The starting design is a 67-residue minibinder that lays two helices against a nucleotidyltransferase domain-containing protein from a Thermoproteota archaeon. All structures and binding effects described here come from computation, not from experiment.

Target sequence: MEDIIKPLSSRKEVLFAFLFGSAARGEASSLSDVDIGVFLDPSLSEEDMLEVLMEIASQLKVGIKGDLVLLNKASPSLAFEVIRGRALVVRDERALKEFVHRTLKIYHDRRHYDLRWARRILSR

Starting binder: MSKEEIKELKKEKRALLREYLDRQNAFSNSGHPPSEEDLENYRSEQLKIYRKIIELAAMIKKAKEEQ

The predicted pose of the binder on its target:
Amino acid sequence: MEDIIKPLSSRKEVLFAFLFGSAARGEASSLSDVDIGVFLDPSLSEEDMLEVLMEIASQLKVGIKGDLVLLNKASPSLAFEVIRGRALVVRDERALKEFVHRTLKIYHDRRHYDLRWARRILSR
Amino acid sequence: MSKEEIKELKKEKRALLREYLDRQNAFSNSGHPPSEEDLENYRSEQLKIYRKIIELAAMIKKAKEEQ
Repeated sequence: MEDIIKPLSSRKEVLFAFLFGSAARGEASSLSDVDIGVFLDPSLSEEDMLEVLMEIASQLKVGIKGDLVLLNKASPSLAFEVIRGRALVVRDERALKEFVHRTLKIYHDRRHYDLRWARRILSR
Repeated sequence: MSKEEIKELKKEKRALLREYLDRQNAFSNSGHPPSEEDLENYRSEQLKIYRKIIELAAMIKKAKEEQ
């Protein structure tokens, strides 16, 4: 776990990060089954966000078989799945609360389609 | 490795990462539940892209250390 948290918490660009999917439910057997979502400073340009995400990806060992999600660019259904997990890093609680509120509001408008998908992804 | 070659590797890595993220969103927004085969194919392809990103990142890091 520290091999995941430290690369995320050491970067001021990471406002918050989540563990989700099977690992958040205690079902993952190794780092290779880990799903991670990160939310980066929204003042960054898209190119800078991708560069920071690439640096994070290189610091996480190659054994991650799950997803690495950029929450700034995630669809509402994907964002909802990620925030149902476990927060690993919270540098900016206000940003997190705003994101969760916005995600839940948008998700309720599209709930029918996204719930079927979320349930199948979470059961694997 | 030249500065130009490093710049091309960075562009390739960025393009792969954009593809990786686009595929996540598309998979989550398909509108119907995936088959077990679809999910396995999705995860297999995502892992291939992720491994290429990590490989490129390692190559770039090594090249920068040599400059």

On the binder's first helix, L17 and L21 meet a greasy target patch around L50 and L53. Further along, binder Y20, Q24 and N25 hydrogen-bond to the target's backbone between G66 and S75. From the second helix, binder Y42 and R43 reach the target's D67 and D35, while binder Y50 and I54 lie by its A57. This design is the first lead.

## Round 1: L39A/R43N

Binder R43 forms a salt bridge with target D35, while binder L39 has no lasting contact. What happens when both are shortened?

Result: The pair is predicted to be tolerated, and the current lead stays. Neither new residue holds the target, and binder K13 loses touch with target M54. The salt bridge appears dispensable here, perhaps because water competes for exposed charges.

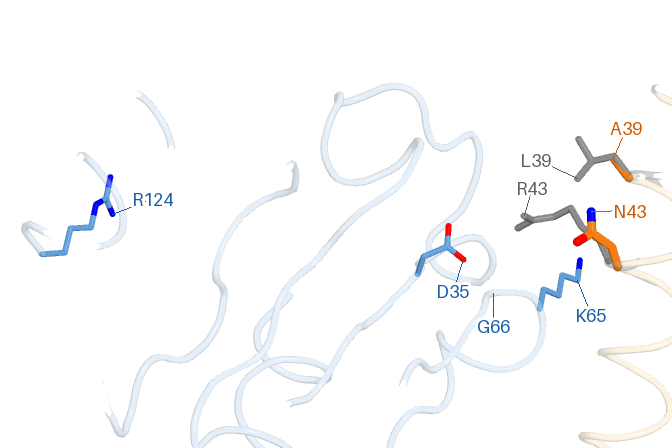
R43N and L39A near target D35, K65 and G66, with old side chains in gray, new ones in orange and target residues in blue. Only one of the repeated predictions is pictured each time, with dashes for its possible hydrogen bonds; the text follows the consensus of the predictions, so the two can differ.

## Round 2: L21Q/R43M

Binder L21 rests against target L53 and L70, and binder R43 pairs with target D35. Can glutamine and methionine take their places?

Result: Predicted affinity falls sharply, and the variant has no reliable placement on the target. Since the salt bridge could be spared in round 1, suspicion rests on putting a polar amide among leucines, although methionine's effect is not tested alone.

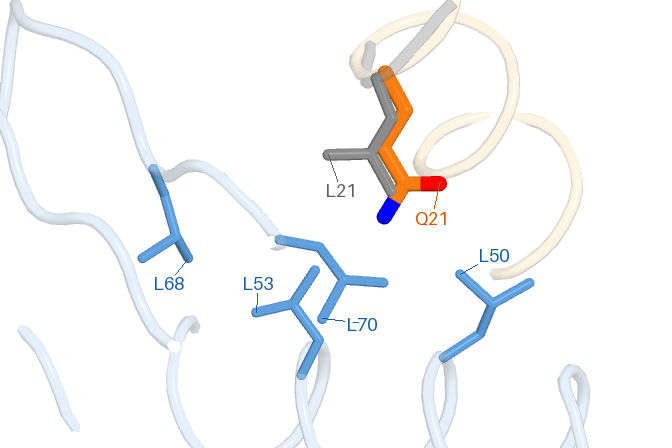
L21Q overlaid on the earlier design's pose, with target L50, L53, L68 and L70.

## Round 3: Q24H/Q46F

Binder Q24 lies against target D67 and V69 and hydrogen-bonds to the backbone of L68. Binder Q46 only grazes target D67. How do two rings fare here?

Result: The variant is expected to be a much weaker binder, and how it would dock is uncertain. Histidine may miss the backbone that glutamine reaches, or phenylalanine may sit poorly beside a charged aspartate.

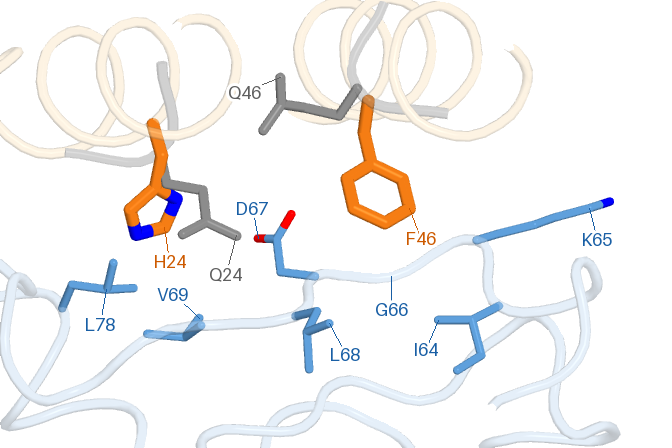
Q24H and Q46F overlaid on the earlier design's pose, along target I64 to V69.

## Round 4: Y20W/Y50L

Binder Y20 touches target L68 and hydrogen-bonds to the backbone at G66 and L68. Binder Y50 touches target I64 and bonds to the backbone of A57. What follows from replacing both tyrosines?

Result: The design underperforms in silico, with no trustworthy binding geometry. Both hydroxyls are gone, so lost bonds to the target's backbone are a plausible cause.

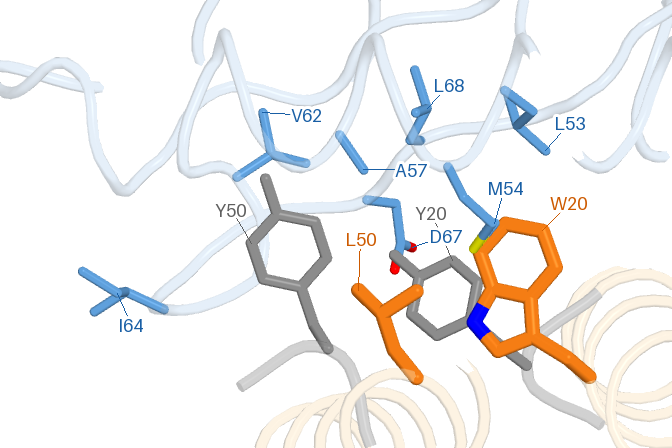
Y20W and Y50L with target M54, A57, I64 and L68.

## Round 5: Y20Q/Q24W

Binder Y20 and Q24 both hydrogen-bond to the backbone of target L68. Does it matter which position carries the ring and which the amide?

Result: This exchange is predicted to be highly damaging. No dependable complex emerges, which suggests that the target's strand needs each group at a particular spot, though either edit could be responsible.

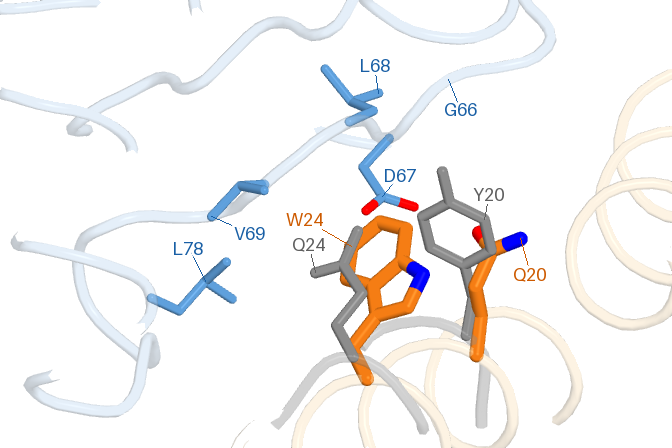
Q24W and Y20Q overlaid on the earlier design's pose, beside target G66 to V69 and L78.

## Round 6: Y42E/R51Q

Binder Y42 hydrogen-bonds to target D67, and binder R51 makes no consistent contact. What do an acid and a neutral amide do in their places?

Result: Predicted affinity drops steeply, and the binder's position becomes uncertain. A likely reason is that glutamate brings a negative charge toward the target's aspartate, and losing the arginine makes the binder more negative still.

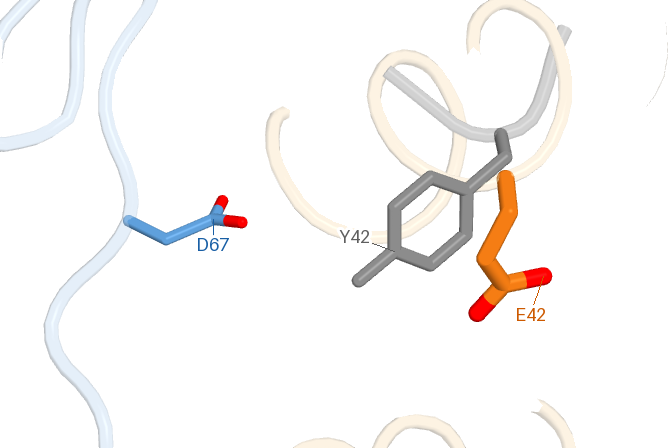
Y42E with target D67.

## Round 7: P34R/Q46S

Binder P34 sits in the loop between the helices without a regular target partner, and binder Q46 brushes target D67. How much do such peripheral residues matter?

Result: A weaker binder is expected, and it cannot be placed with confidence. The contacts do not explain this, though proline may help the loop hold its shape.

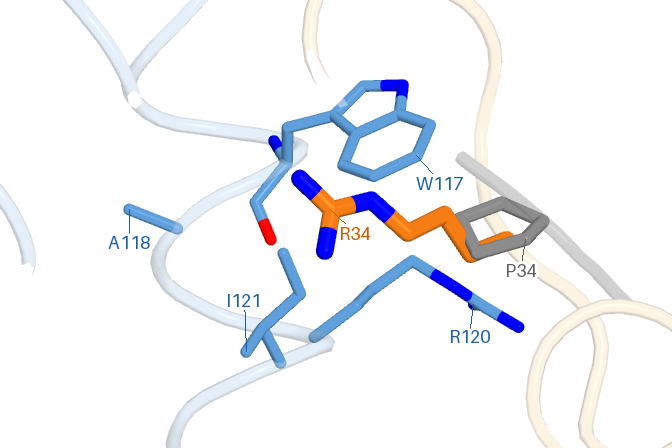
P34R overlaid on the earlier design's pose, with target W117, A118, R120 and I121.

## Round 8: K13F/P33L

Binder K13 leans on target M54, while the binder's loop residue P33 has no persistent contact. What comes of two hydrophobic replacements?

Result: The variant underperforms badly in silico and finds no convincing pose. Phenylalanine may be too bulky at this edge, or the loop may again miss a proline.

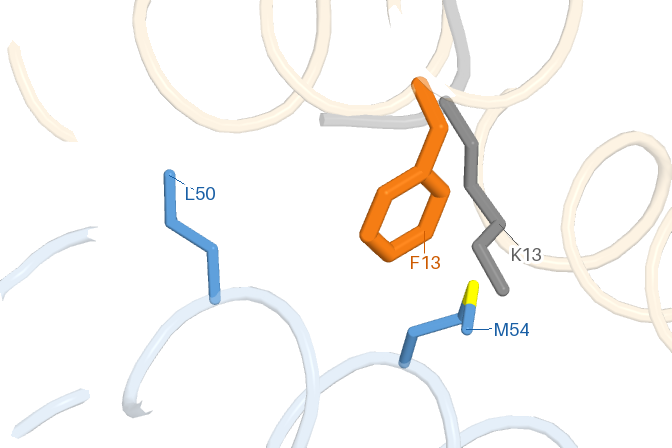
K13F with target L50 and M54.

## Round 9: Q46N/Y50R

Binder Q46 skims target D67, and binder Y50 touches target I64 while bonding to the backbone of A57. What do a shorter amide and a long, charged side chain offer?

Result: Predicted affinity rises greatly, and this variant becomes the current lead. Binder N46 still only skims target D67, but binder R50 lies against target M54 and L68 and hydrogen-bonds to the backbone of I64 and G66.

The whole binder shifts. Its Y20 gains target M54 and its L21 gains target E46 and L50, while its K13 and L17 let go of target M54, and L17 of target L53 too. Arginine probably suits this site because its carbon stem can cover greasy residues while its tip donates to backbone carbonyls, which leucine in round 4 could not do. Still, the two edits are not separated.

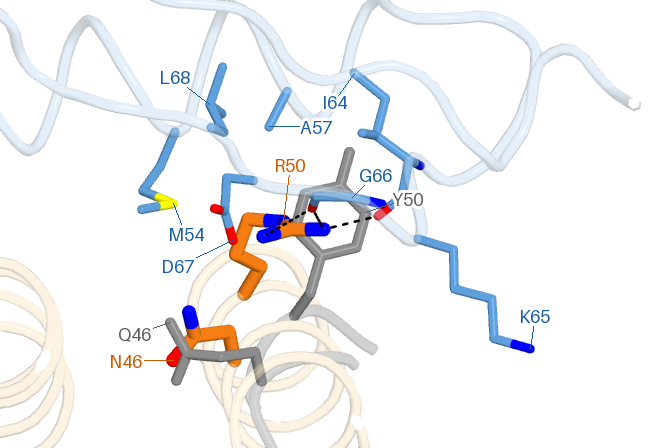
Y50R and Q46N with target M54, A57 and I64 to L68.

## Round 10: N25Q/L47Y

In the current lead, binder N25 only lightly meets target K73, A74 and S75, and binder L47 just reaches target I64. What happens when both grow?

Result: The pair is predicted to be advantageous and is carried forward. Binder Q25 makes only slight contact with target K73, whereas binder Y47 settles against target I64 and K65. The broad ring may cover this loop better than leucine does, although glutamine could also contribute.

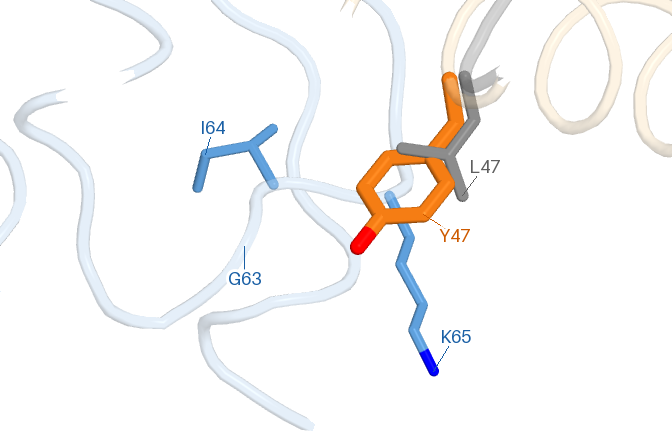
L47Y with target G63, I64 and K65.

## Round 11: Q24E/I53V

Binder Q24 now contacts target V69 and L78 and hydrogen-bonds to the backbone of L70. Binder I53 touches target M54. Do close chemical relatives serve in their places?

Result: The variant is expected to be a far weaker binder. Binder V53 still meets target M54, but binder E24 retains only target L78. A few contacts form elsewhere, while binder Y47 loses target K65 and binder R50 loses its bond to target I64. Charged glutamate cannot donate a hydrogen bond as glutamine does, which may explain the lost hold on the strand.

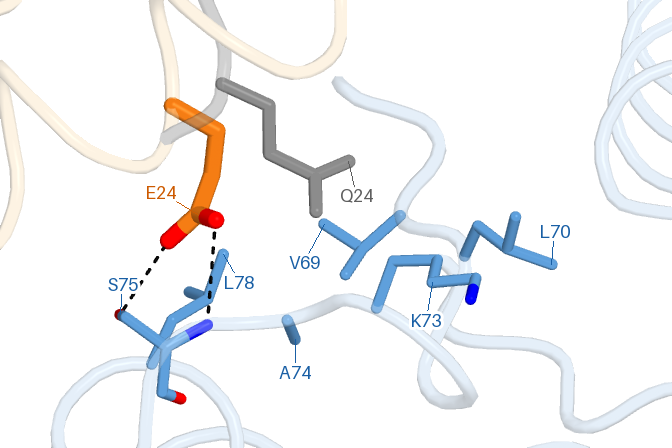
Q24E with target V69, L70, S75 and L78.

## Round 12: R14K/Q24F

Binder R14 forms a salt bridge with target E47, and binder Q24 bonds to the backbone of target L70. What if the first keeps its charge and the second turns aromatic?

Result: Predicted affinity falls. Binder K14 preserves the salt bridge, and binder F24 spreads over target V69, K73, A74 and L78. However, the bond to target L70 is gone, as is binder Y20's bond to target L68. Wider contact and new hydrogen bonds elsewhere apparently do not repay these losses along the strand.

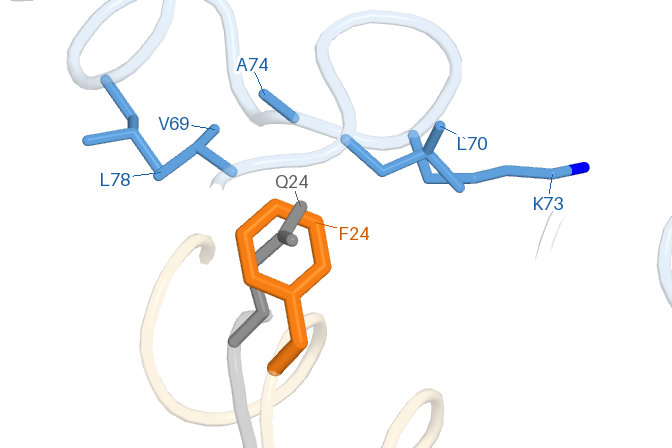
Q24F with target V69, L70, K73, A74 and L78.

## Round 13: Q24M/R50Y

Binder Q24 holds the target's backbone at L70, and binder R50 holds it at I64 and G66. Can methionine and the original tyrosine stand in?

Result: These edits are predicted to be severely damaging, leaving no credible docked structure. Methionine lacks the amide and tyrosine lacks arginine's multiple donors, so two anchors are probably weakened together.

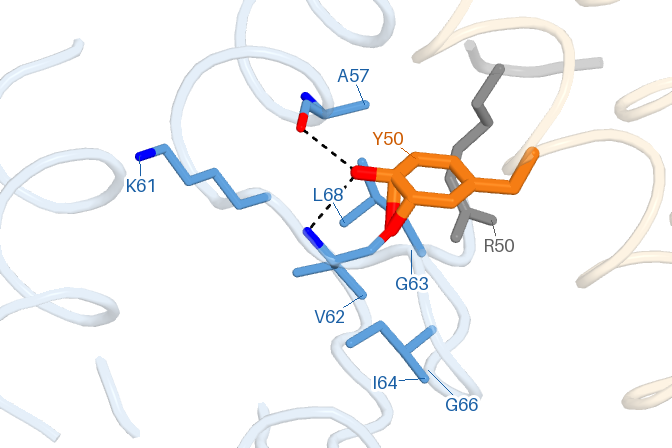
R50Y with target A57, I64, G66 and L68.

## Round 14: E4A/S28Y

Binder S28 hydrogen-bonds to target S75 and touches L78, while binder E4 has no stable contact. What do alanine at 4 and a large ring at 28 change?

Result: Predicted affinity is about level, so the current lead is kept. Binder A4 stays out of contact. Binder Y28 still touches target L78, bonds to D67 and uses its backbone to bond to S77, but it gives up S75. Binder Q24 and N29 also gain hydrogen bonds. There seems to be room for a ring, yet the added contacts bring no clear benefit.

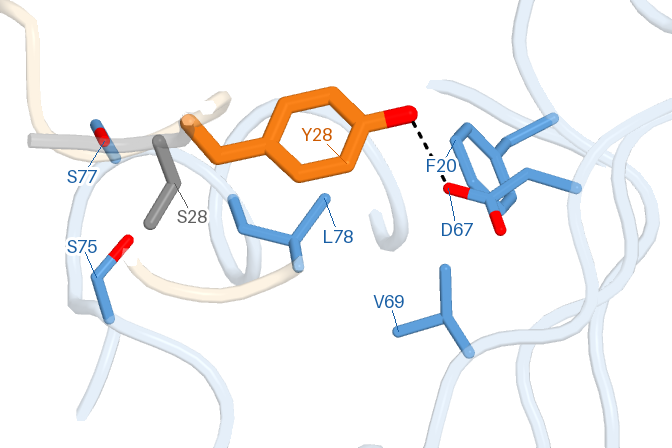
S28Y with target D67, S75, S77 and L78.

## Round 15: R14E/Y47V

Binder R14 pairs with target E47, and binder Y47 covers target I64 and K65. How does the interface respond to a reversed charge and a smaller side chain?

Result: The design underperforms by a wide margin in silico. The pose shifts, binder E14 has no sustained contact, and binder V47 meets target K65 and G66 but not I64. Repulsion from target E47 and reduced cover of the loop could both contribute.

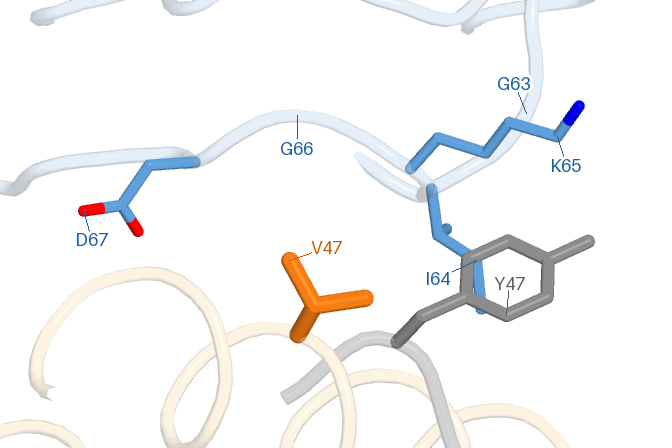
Y47V beside target G63 to D67.

## Round 16: S28H/R43K

Binder S28 contacts target S75 and L78, while binder R43 forms a salt bridge with target D35 and rests on G66. What do histidine and lysine make of these sites?

Result: The variant outperforms the current lead in silico and replaces it. Binder K43 keeps both of arginine's contacts. Binder H28 touches target L78, hydrogen-bonds to D67, and bonds through its backbone to S75 and S77, while binder N46 loses a bond to target D67. Histidine may fit more snugly than tyrosine, but their contacts are similar and lysine's share is unknown.

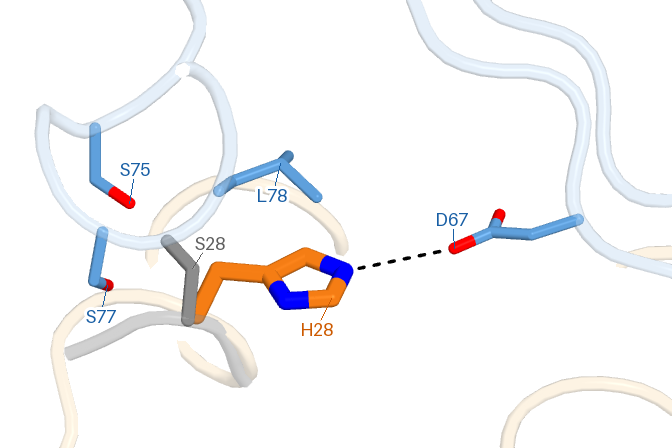
S28H with target D67, S75, S77 and L78.

## What this target wants

The best design overall comes from round 16 and carries N25Q/S28H/R43K/Q46N/L47Y/Y50R. It is expected to be a much stronger binder than the start, and its interface is modelled with confidence.

Final binder: MSKEEIKELKKEKRALLREYLDRQQAFHNSGHPPSEEDLENYKSENYKIRRKIIELAAMIKKAKEEQ

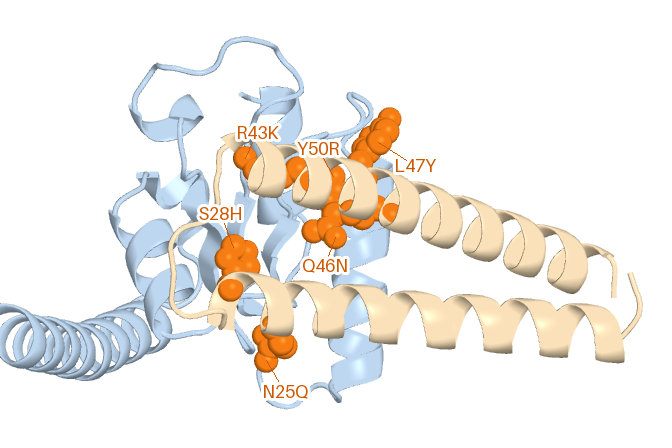
The whole final complex, with the target in pale blue, the binder in pale orange and side chains that differ from the start as orange spheres.

Because the edits come in pairs, lessons about single positions are inferences. Above all, the predictions favor side chains that hydrogen-bond to the target's backbone from I64 to L70 while covering nearby hydrophobic residues: tyrosine at binder position 20, glutamine at 24 and arginine at 50. Every variant that replaces that glutamine fares worse.

Around these anchors, they favor binder leucines at 17 and 21 against target L50, and binder isoleucines at 53 and 54 against target M54 and A57. Tyrosine at binder 47 suits target I64 and K65, and histidine at binder 28 links target D67 with the S75 to L78 region. A positive charge at binder 14 complements target E47. Lysine at binder 43 pairs with target D35, although that salt bridge seems optional in the starting design.

The predictions disfavor acids at binder positions 14, 24 and 42, a polar residue at 21, and greasy bulk in place of a backbone hydrogen bond. They also suggest leaving the binder's loop prolines in place.